Side chain replacements in a nanobody against a Flavobacterium plasmid stabilization protein

The target is a plasmid stabilization system protein from Flavobacterium, possibly one domain of it: MKNKKYVADTVKSDLREAAEWYNNAKKGLGLIFLRDINVNITYITENPLVYSIRYSNIRVAFSNKFPYGIHYEFILQENQVNIIAVYHTSRSPKL

The starting nanobody, numbered sequentially along its chain, is: QVQLQESGGGLVQPGGSLRLSCAASGTGARLYAMGWYRQAPGKERELVASISTSGSLKYAESVEGRFTISRDNVKNTLYLQMNSLKPEDTAMYYCRDRIFMSWGQGTQVTVSS

Co-folded model of the target and the binder:
């Protein structure tokens, strides 16, 4: 069964900003960062229940390569994954 | 994809109360960080109240103590309870999803004797 994925507009803009930061640190690192996040989002979509709930029915999947957590909700009755935030691990969620 | 529809506006006398509702619809619609905004004629749209995904609340100083924002995640409905209404609360009131960046069409609140 294939789950649907919805990625919030704020996530897309935050990822752009993070990728630009990494590129300023080292040419090409922004692309590596974005590829890692995409791999993790794909894994979440295929395996939405493997990560524990951290707050308000939101689960967080942490990247192994970058200090970022991917915040999402899995809506079982809709077979849907909502990706609502991607934050640096030192940052408290304000959601 | 997430659609928001406000209701509950109307004409009310000063000191009266109204309860605004904002129903979210669409496949997989869920309420996370949400806000109520208002725009009076000739003025900029301003934040009235917000609720974060974790449930933290924030109010404009002009409405604090009189308005209460709440969220029902079973019904996917956001509420604004407005008490002790004043003529300066007259405005079009809008619901906003602050995660998916969508707006409702608005509901008019008019406070007049």
């Amino acid at each position: 069964m294939k789950n649907k994925k919805y990625v919030a507009d704020t996530v897309k803009s935050d990822l752009r900003e993070a990728a630009e930061w990494y590129n300023n640190a080292k040419k090409g690192l922004g692309l590596i960062f974005l590829r890692d996040i995409n791999v993790n989002i794909t894994y979440i979509t295929e395996n939405p229940l493997v990560y524990s709930i951290r707050y308000s029915n939101i689960r967080v999947a942490f990247s192994n390569k970058f200090p970022y957590g991917i915040h999402y909700e899995f809506i079982l009755q809709e077979n849907q994954v909502n990706i609502i935030a991607v934050y640096h691990t030192s940052r408290s969620p304000k959601l | 994809q997430v659609q928001l529809q406000e209701s509950g506006g109307g004409l009310v006398q000063p000191g009266g109360s109204l309860r605004l509702s904002c129903a979210a619809s669409g496949t997989g619609a869920r309420l996370y960080a949400m806000g109520w905004y208002r725009q009076a004629p000739g003025k900029e749209r301003e934040l009235v109240a917000s609720i974060s995904t974790s449930g933290s609340l924030k109010y404009a100083e002009s409405v604090e103590g009189r308005f209460t924002i709440s969220r029902d995640n079973v019904k996917n409905t956001l509420y604004l309870q407005m008490n002790s209404l004043k003529p300066e609360d007259t405005a079009m009131y809008y619901c906003r999803d602050r995660i998916f960046m969508s707006w409702g069409q608005g509901t008019q609140v008019t406070v007049s004797s």

All structures and binding effects here are computed, not measured.

Round 1 makes the CDR1 replacement Y32->V. The bottom line is much poorer predicted binding. The binder's tyrosine rests against target I58, N82 and I84 and hydrogen bonds to E73 and N82. Valine is too short to cover that surface and has no hydroxyl, which probably explains why the variant cannot be placed reliably. The starting design stays.

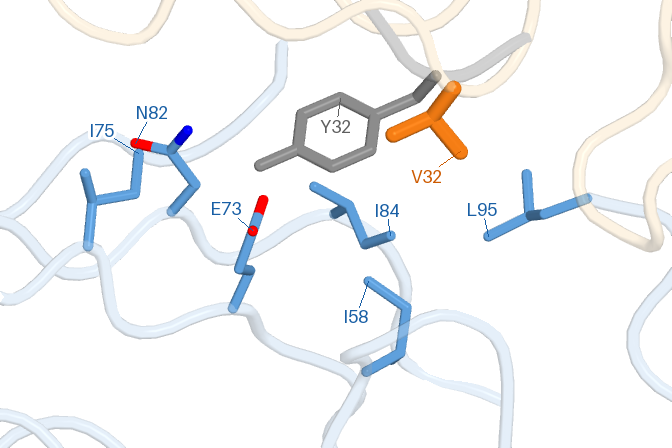
Y32->V laid onto the earlier pose near target I58, E73, N82 and I84, with the old side chain gray, the new one orange and target residues blue. In every panel, a dashed line is a polar contact in that particular model; only those that persist from model to model count as bonds in the text.

Round 2 tries T53->W in CDR2. Relative to the best design so far, this makes the predicted interaction weaker. The threonine sits against target Y55, I58 and L95, with a backbone hydrogen bond to L95. Tryptophan may be too bulky here, though its pose is too uncertain to tell. T53 is kept.

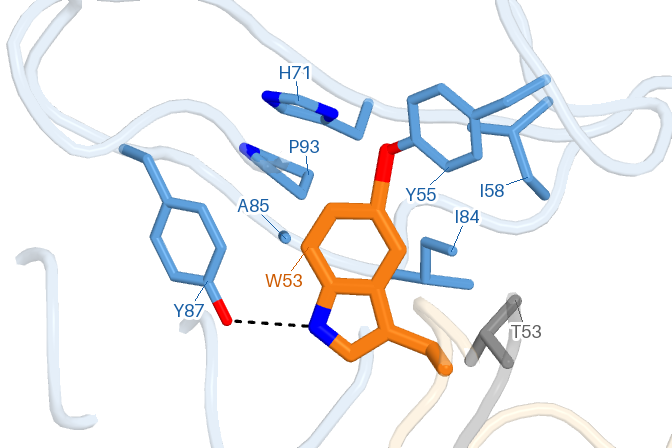
T53->W with target Y55, I58, I84 and Y87.

Round 3 pairs T27->S in CDR1 with S54->G in CDR2. The binder bearing both is predicted to engage the target more tightly than the best design so far. Position 27 only grazes target K4, Y6, E78 and Q80 with either residue. Position 54 gives up its packing on target Y55 and its hydrogen bonds to L95, and binder T53 also loses its hold on L95. These losses don't explain a gain, though glycine may let the loop relax. Both replacements carry forward.

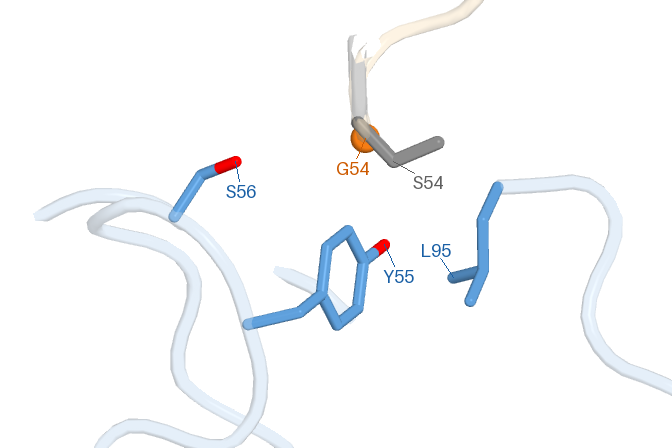
S54->G with target Y55, S56 and L95.

Round 4 combines Y32->R with I99->F in CDR3. The modelled interface is likely far worse than that of the best design so far, and no dependable pose emerges. Arginine could in principle pair with target E73, but it lacks a ring to lay against I58 and I84. Phenylalanine adds bulk where binder I99 touches target I84 and bonds through its backbone to T10. Either could be at fault, and neither is kept.

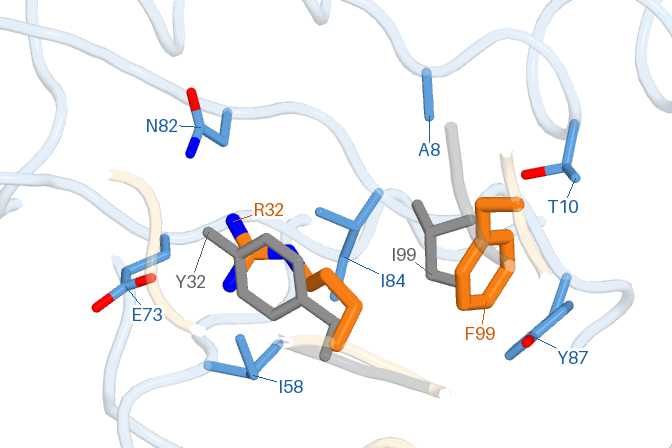
Y32->R and I99->F laid onto the earlier pose near target T10, I58, E73 and I84.

Round 5 tests Y32->W with F100->Y in CDR3. The upshot is a large drop in predicted binding, with no trustworthy placement. Tryptophan is aromatic, but it is wider than tyrosine and probably cannot make the same bonds to target E73 and N82. The other replacement adds a hydroxyl to a ring that lies against target A8, and its effect can't be separated. Both are dropped.

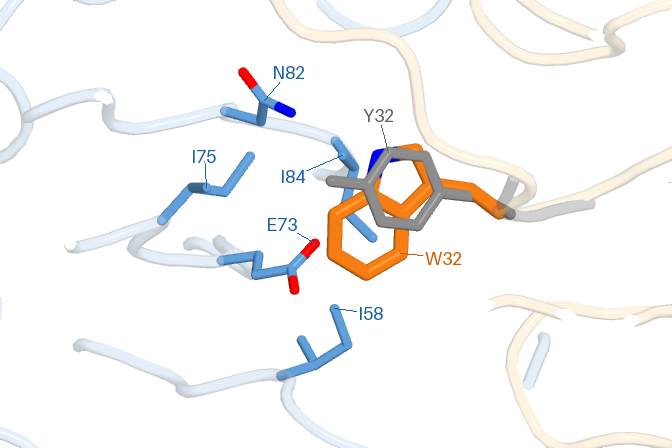
Y32->W laid onto the earlier pose near target I58, E73, N82 and I84.

Round 6 brings Y32->M and T53->I. Compared with the best design so far, they make the predicted interaction much weaker. Both side chains are hydrophobic, which might seem to suit target I58, a neighbour of both positions. But methionine cannot replace the tyrosine's hydrogen bonds, and isoleucine enlarges a residue already against target Y55. The pose is too uncertain to assign blame, and the pair is discarded.

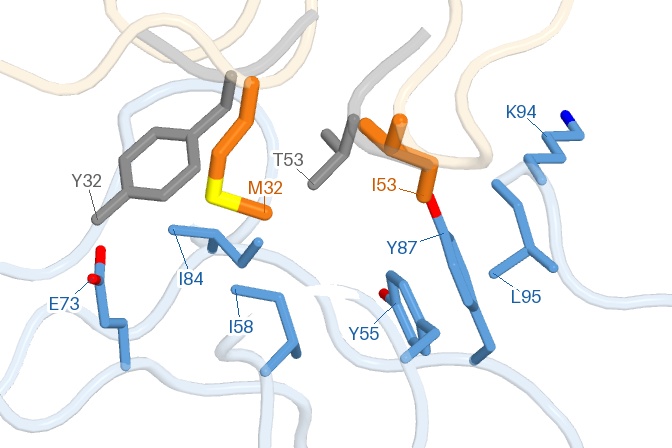
Y32->M and T53->I laid onto the earlier pose near target Y55, I58, E73 and I84.

Round 7 makes two CDR1 replacements, R30->H and Y32->Q. This binder is expected to engage the target far less tightly than the best design so far. Binder R30 forms a salt bridge with target E73 and leans on I75, and the shorter, mostly neutral histidine is a poor substitute. Glutamine can hydrogen bond but has no ring. Disturbing both partners of E73 may be why no clear pose is found. Neither stays.

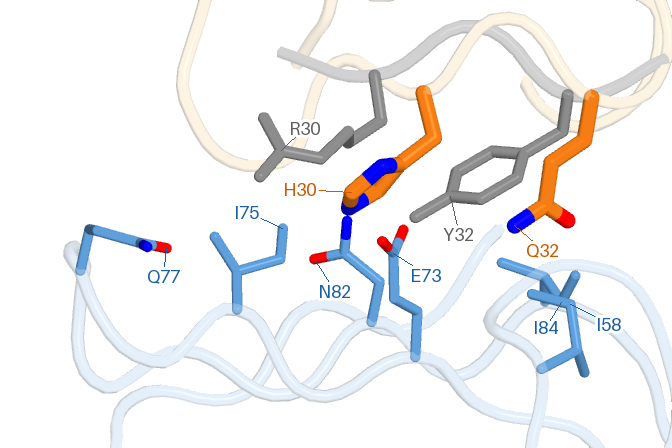
R30->H and Y32->Q laid onto the earlier pose near target E73, I75, N82 and I84.

Round 8 tries G28->V in CDR1. Its computed interface is likely better than that of the best design so far. The glycine only brushes target I75, E78, Q80 and N82, whereas valine packs against the ring of target Y6. The backbone of binder S27 also gains a hydrogen bond to target Q80. A compact hydrophobic group seems to fill unused space and may steady the loop. V28 carries forward.

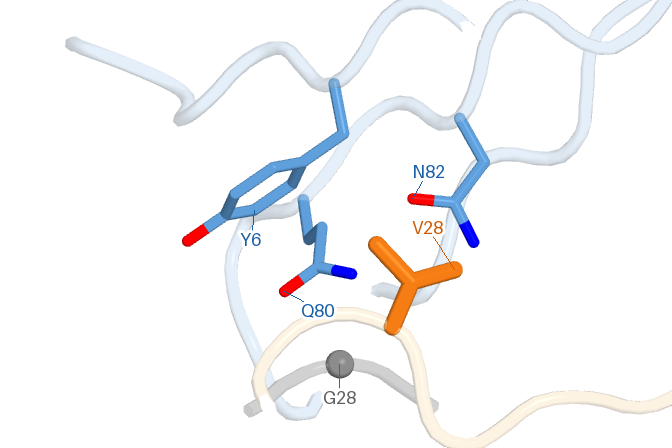
G28->V with the old binder laid onto the new pose, near target Y6, Q80 and N82.

Round 9 combines V28->Y with F100->P. The net result is much poorer predicted binding, without a credible pose. Tyrosine may overfill the spot where valine meets target Y6. Proline removes the ring that lies on target A8 and constrains the CDR3 backbone. Either could account for the loss, and both are rejected.

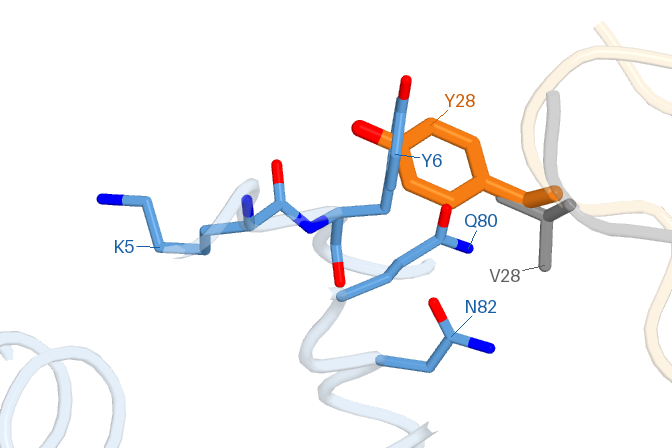
V28->Y laid onto the earlier pose near target Y6, Q80 and N82.

Round 10 tests Y32->N. Against the best design so far, this makes the predicted interaction much weaker, and the binder's placement becomes unreliable. Asparagine is polar, but probably too short to reach target E73 and N82 as tyrosine does, and it offers little to I58 and I84. Y32 stays.

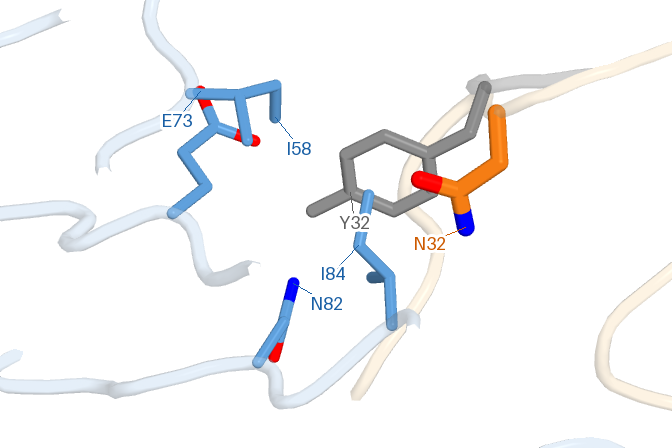
Y32->N laid onto the earlier pose near target I58, E73, N82 and I84.

Round 11 makes G54->N. The binder bearing it is predicted to hold the target less tightly than the best design so far. Asparagine packs against target Y55 and L95, which glycine hardly reaches, so more contact does not help here. Together with round 3, this suggests that the CDR2 turn prefers having no side chain at this position. G54 is retained.

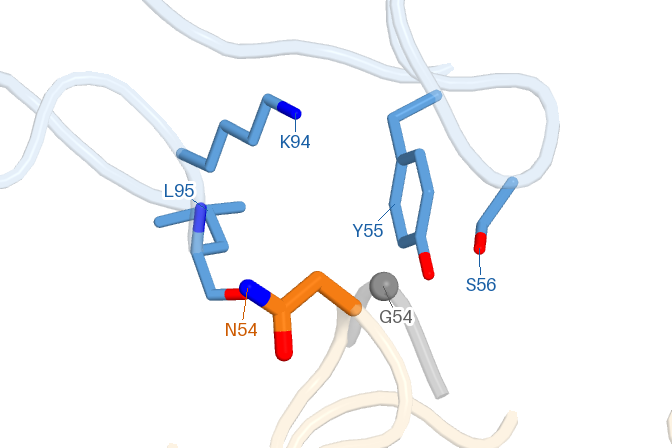
G54->N with target Y55, S56, K94 and L95.

Round 12 applies S27->T and V28->G, the starting residues at both positions. The predicted interface is likely worse than that of the best design so far. Both positions lose their packing on target Y6, and the backbone bond from 27 to target Q80 goes, as does one from binder T53 to target S56. This largely mirrors round 8, so losing valine is a plausible cause. S27 and V28 remain.

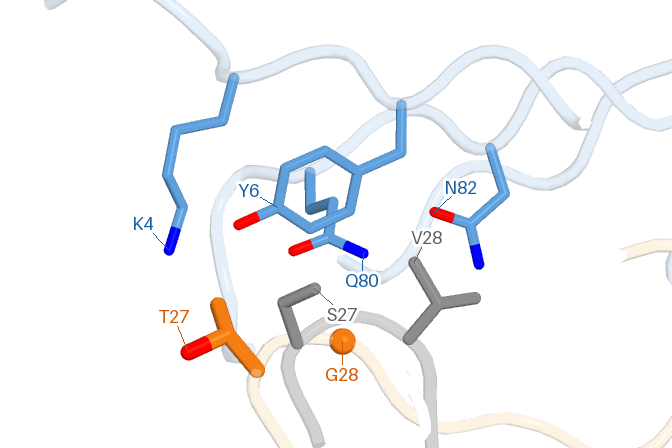
S27->T and V28->G with target K4, Y6, Q80 and N82.

Round 13 tries Y32->F. The bottom line is far poorer predicted binding, with no convincing pose. Phenylalanine keeps the ring that could cover target I58 and I84 and lacks only the hydroxyl. That points to the hydrogen bonds with target E73 and N82 as a key part of the tyrosine's role. Y32 is kept.

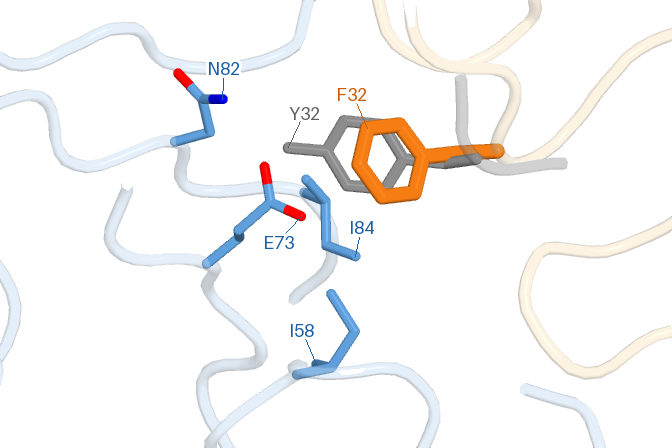
Y32->F laid onto the earlier pose near target I58, E73, N82 and I84.

Round 14 pairs S27->A with I99->N. Relative to the best design so far, they make the predicted interaction stronger. Alanine keeps the packing on target Y6 and the backbone bond to Q80, so the serine hydroxyl looks dispensable. Position 99 keeps its backbone bonds to target T10, adds one to D9, and trades packing on I84 for a hydrogen bond to that residue's backbone.

Elsewhere, binder Y32 gains packing on target N82, binder S56 on K94 and binder F100 on V7, while binder S52 stops packing on L95. The visible change is mostly around 99, but neither replacement is tested alone. Both carry forward.

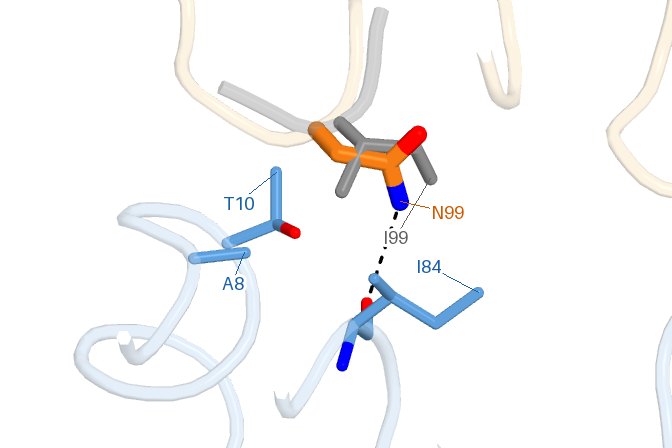
I99->N with target A8, T10 and I84.

Round 15 tests N99->T. This binder is expected to engage the target about as tightly as the best design so far. Threonine keeps the backbone bonds to target T10 and packs on I84, but the bonds to D9 and I84 are lost, along with binder F100's contact with target V7. So the asparagine's extra bonds appear replaceable, perhaps offset by packing. N99 stays.

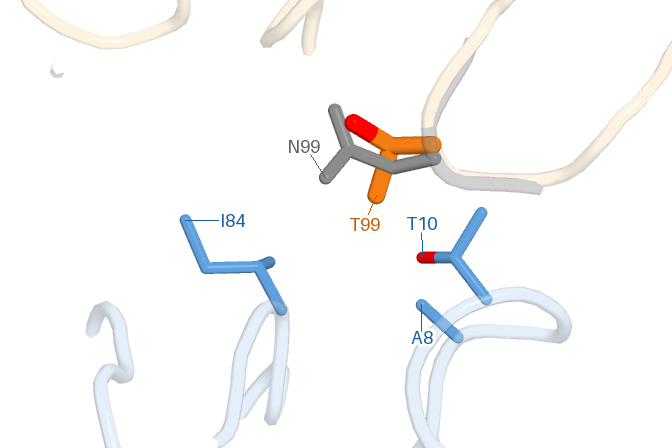
N99->T with target A8, T10 and I84.

Round 16 combines Y32->D with F100->L. The modelled interface is likely far worse than that of the best design so far, and the pose is unresolved. Aspartate removes the ring and brings a negative charge toward target E73, which should repel it. Leucine offers less surface to target V7 and A8, though the change at 32 could suffice to explain the loss. Neither is adopted.

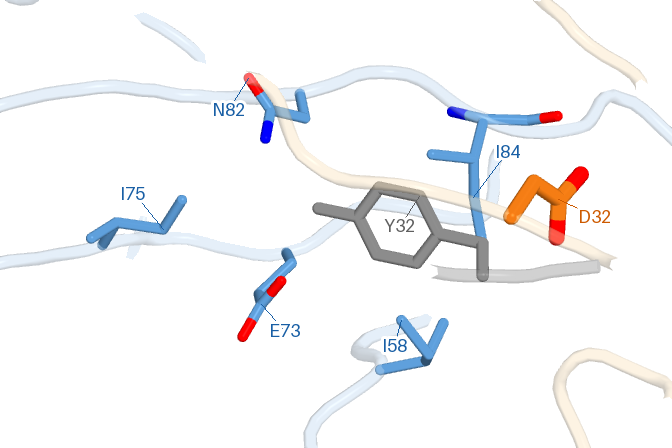
Y32->D laid onto the earlier pose near target I58, E73, N82 and I84.

Round 17 makes V28->A and, in CDR2, G55->Y. The upshot is much poorer predicted binding. Alanine still touches target Y6, with less surface than valine. Binder position 55 goes from skimming target L95 to skimming target S56, so the large ring gains little. Binder S56 loses its hydrogen bond to the L95 backbone, and binder F100 leaves target V7. Tyrosine may distort CDR2, but the two effects can't be separated. Both are dropped.

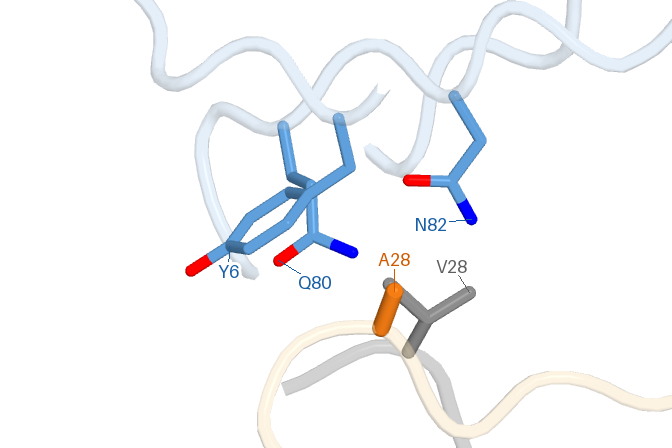
V28->A with target Y6, Q80 and N82.

Round 18 tries V28->Q with R98->L in CDR3. Compared with the best design so far, they make the predicted interaction much weaker. Glutamine still lies against target Y6, position 98 is only marginally near target T10 either way, and binder F100 loses its contact with target V7. The contacts don't explain so large a drop. A polar group may suit Y6 less well, or arginine may support the CDR3 shape. Neither is kept.

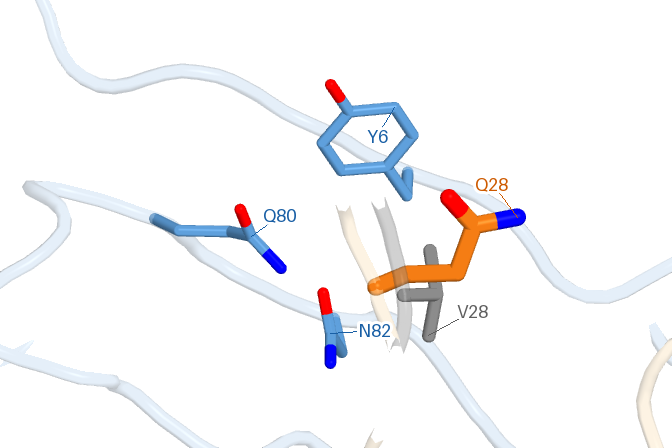
V28->Q with target Y6, Q80 and N82.

Round 19 pairs R30->Y with Y32->F. The binder bearing them is predicted to engage the target far less tightly than the best design so far, and it cannot be positioned with confidence. The replacements remove the groups that make the salt bridge and hydrogen bond to target E73. Y32->F alone already causes a large loss, so this says little about position 30. Both are rejected.

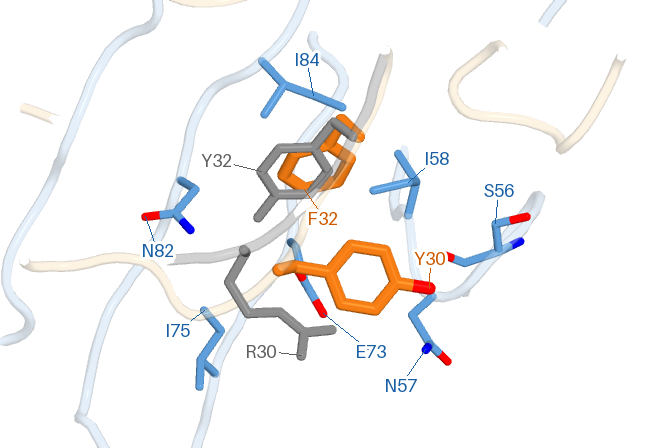
R30->Y and Y32->F laid onto the earlier pose near target I58, E73, I75 and N82.

The best design overall comes from round 14 and differs from the start by T27->A, G28->V, S54->G and I99->N. It is predicted to bind far better than the start, with a confidently modelled interface. Its sequence is: QVQLQESGGGLVQPGGSLRLSCAASGAVARLYAMGWYRQAPGKERELVASISTGGSLKYAESVEGRFTISRDNVKNTLYLQMNSLKPEDTAMYYCRDRNFMSWGQGTQVTVSS

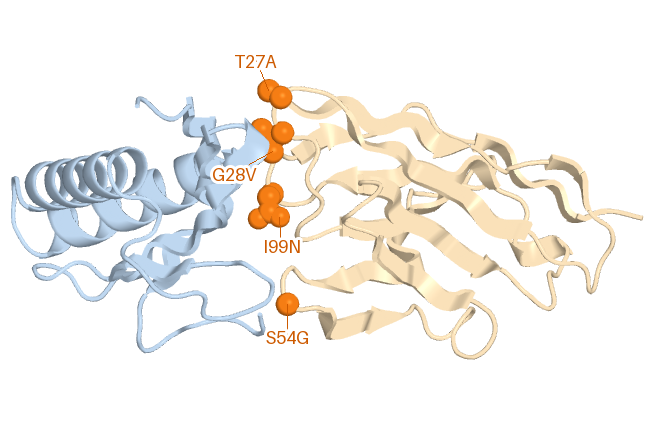
The whole final complex, with the target pale blue, the binder pale orange and side chains that differ from the start as orange spheres.

The predictions favor, above all, tyrosine at binder position 32, with its ring against target I58 and I84 and its hydroxyl bonding to E73 and N82. Every variant without it fares much worse, even with phenylalanine. Arginine at 30 complements target E73 and is worth keeping, though it is never changed alone. Nearby, the predictions favor a small residue at 27 and a compact hydrophobic valine at 28, both against target Y6.

In CDR2, they favor threonine at 53 against target Y55, I58 and I84, and glycine at 54, while binder S52 and S56 bond to the backbone of target L95. In CDR3, asparagine and threonine do about equally well at 99, both keeping backbone bonds to target T10. Binder F100 and M101 cover target V7 through T10, though the evidence for needing those particular side chains is thin.

The replacements to avoid, by these predictions, are any of those tried at 32, tryptophan at 53 and asparagine at 54. Bulky residues at 28, 55 and 99, changes at 100 and loss of R98 also call for caution, although each appears only alongside another replacement.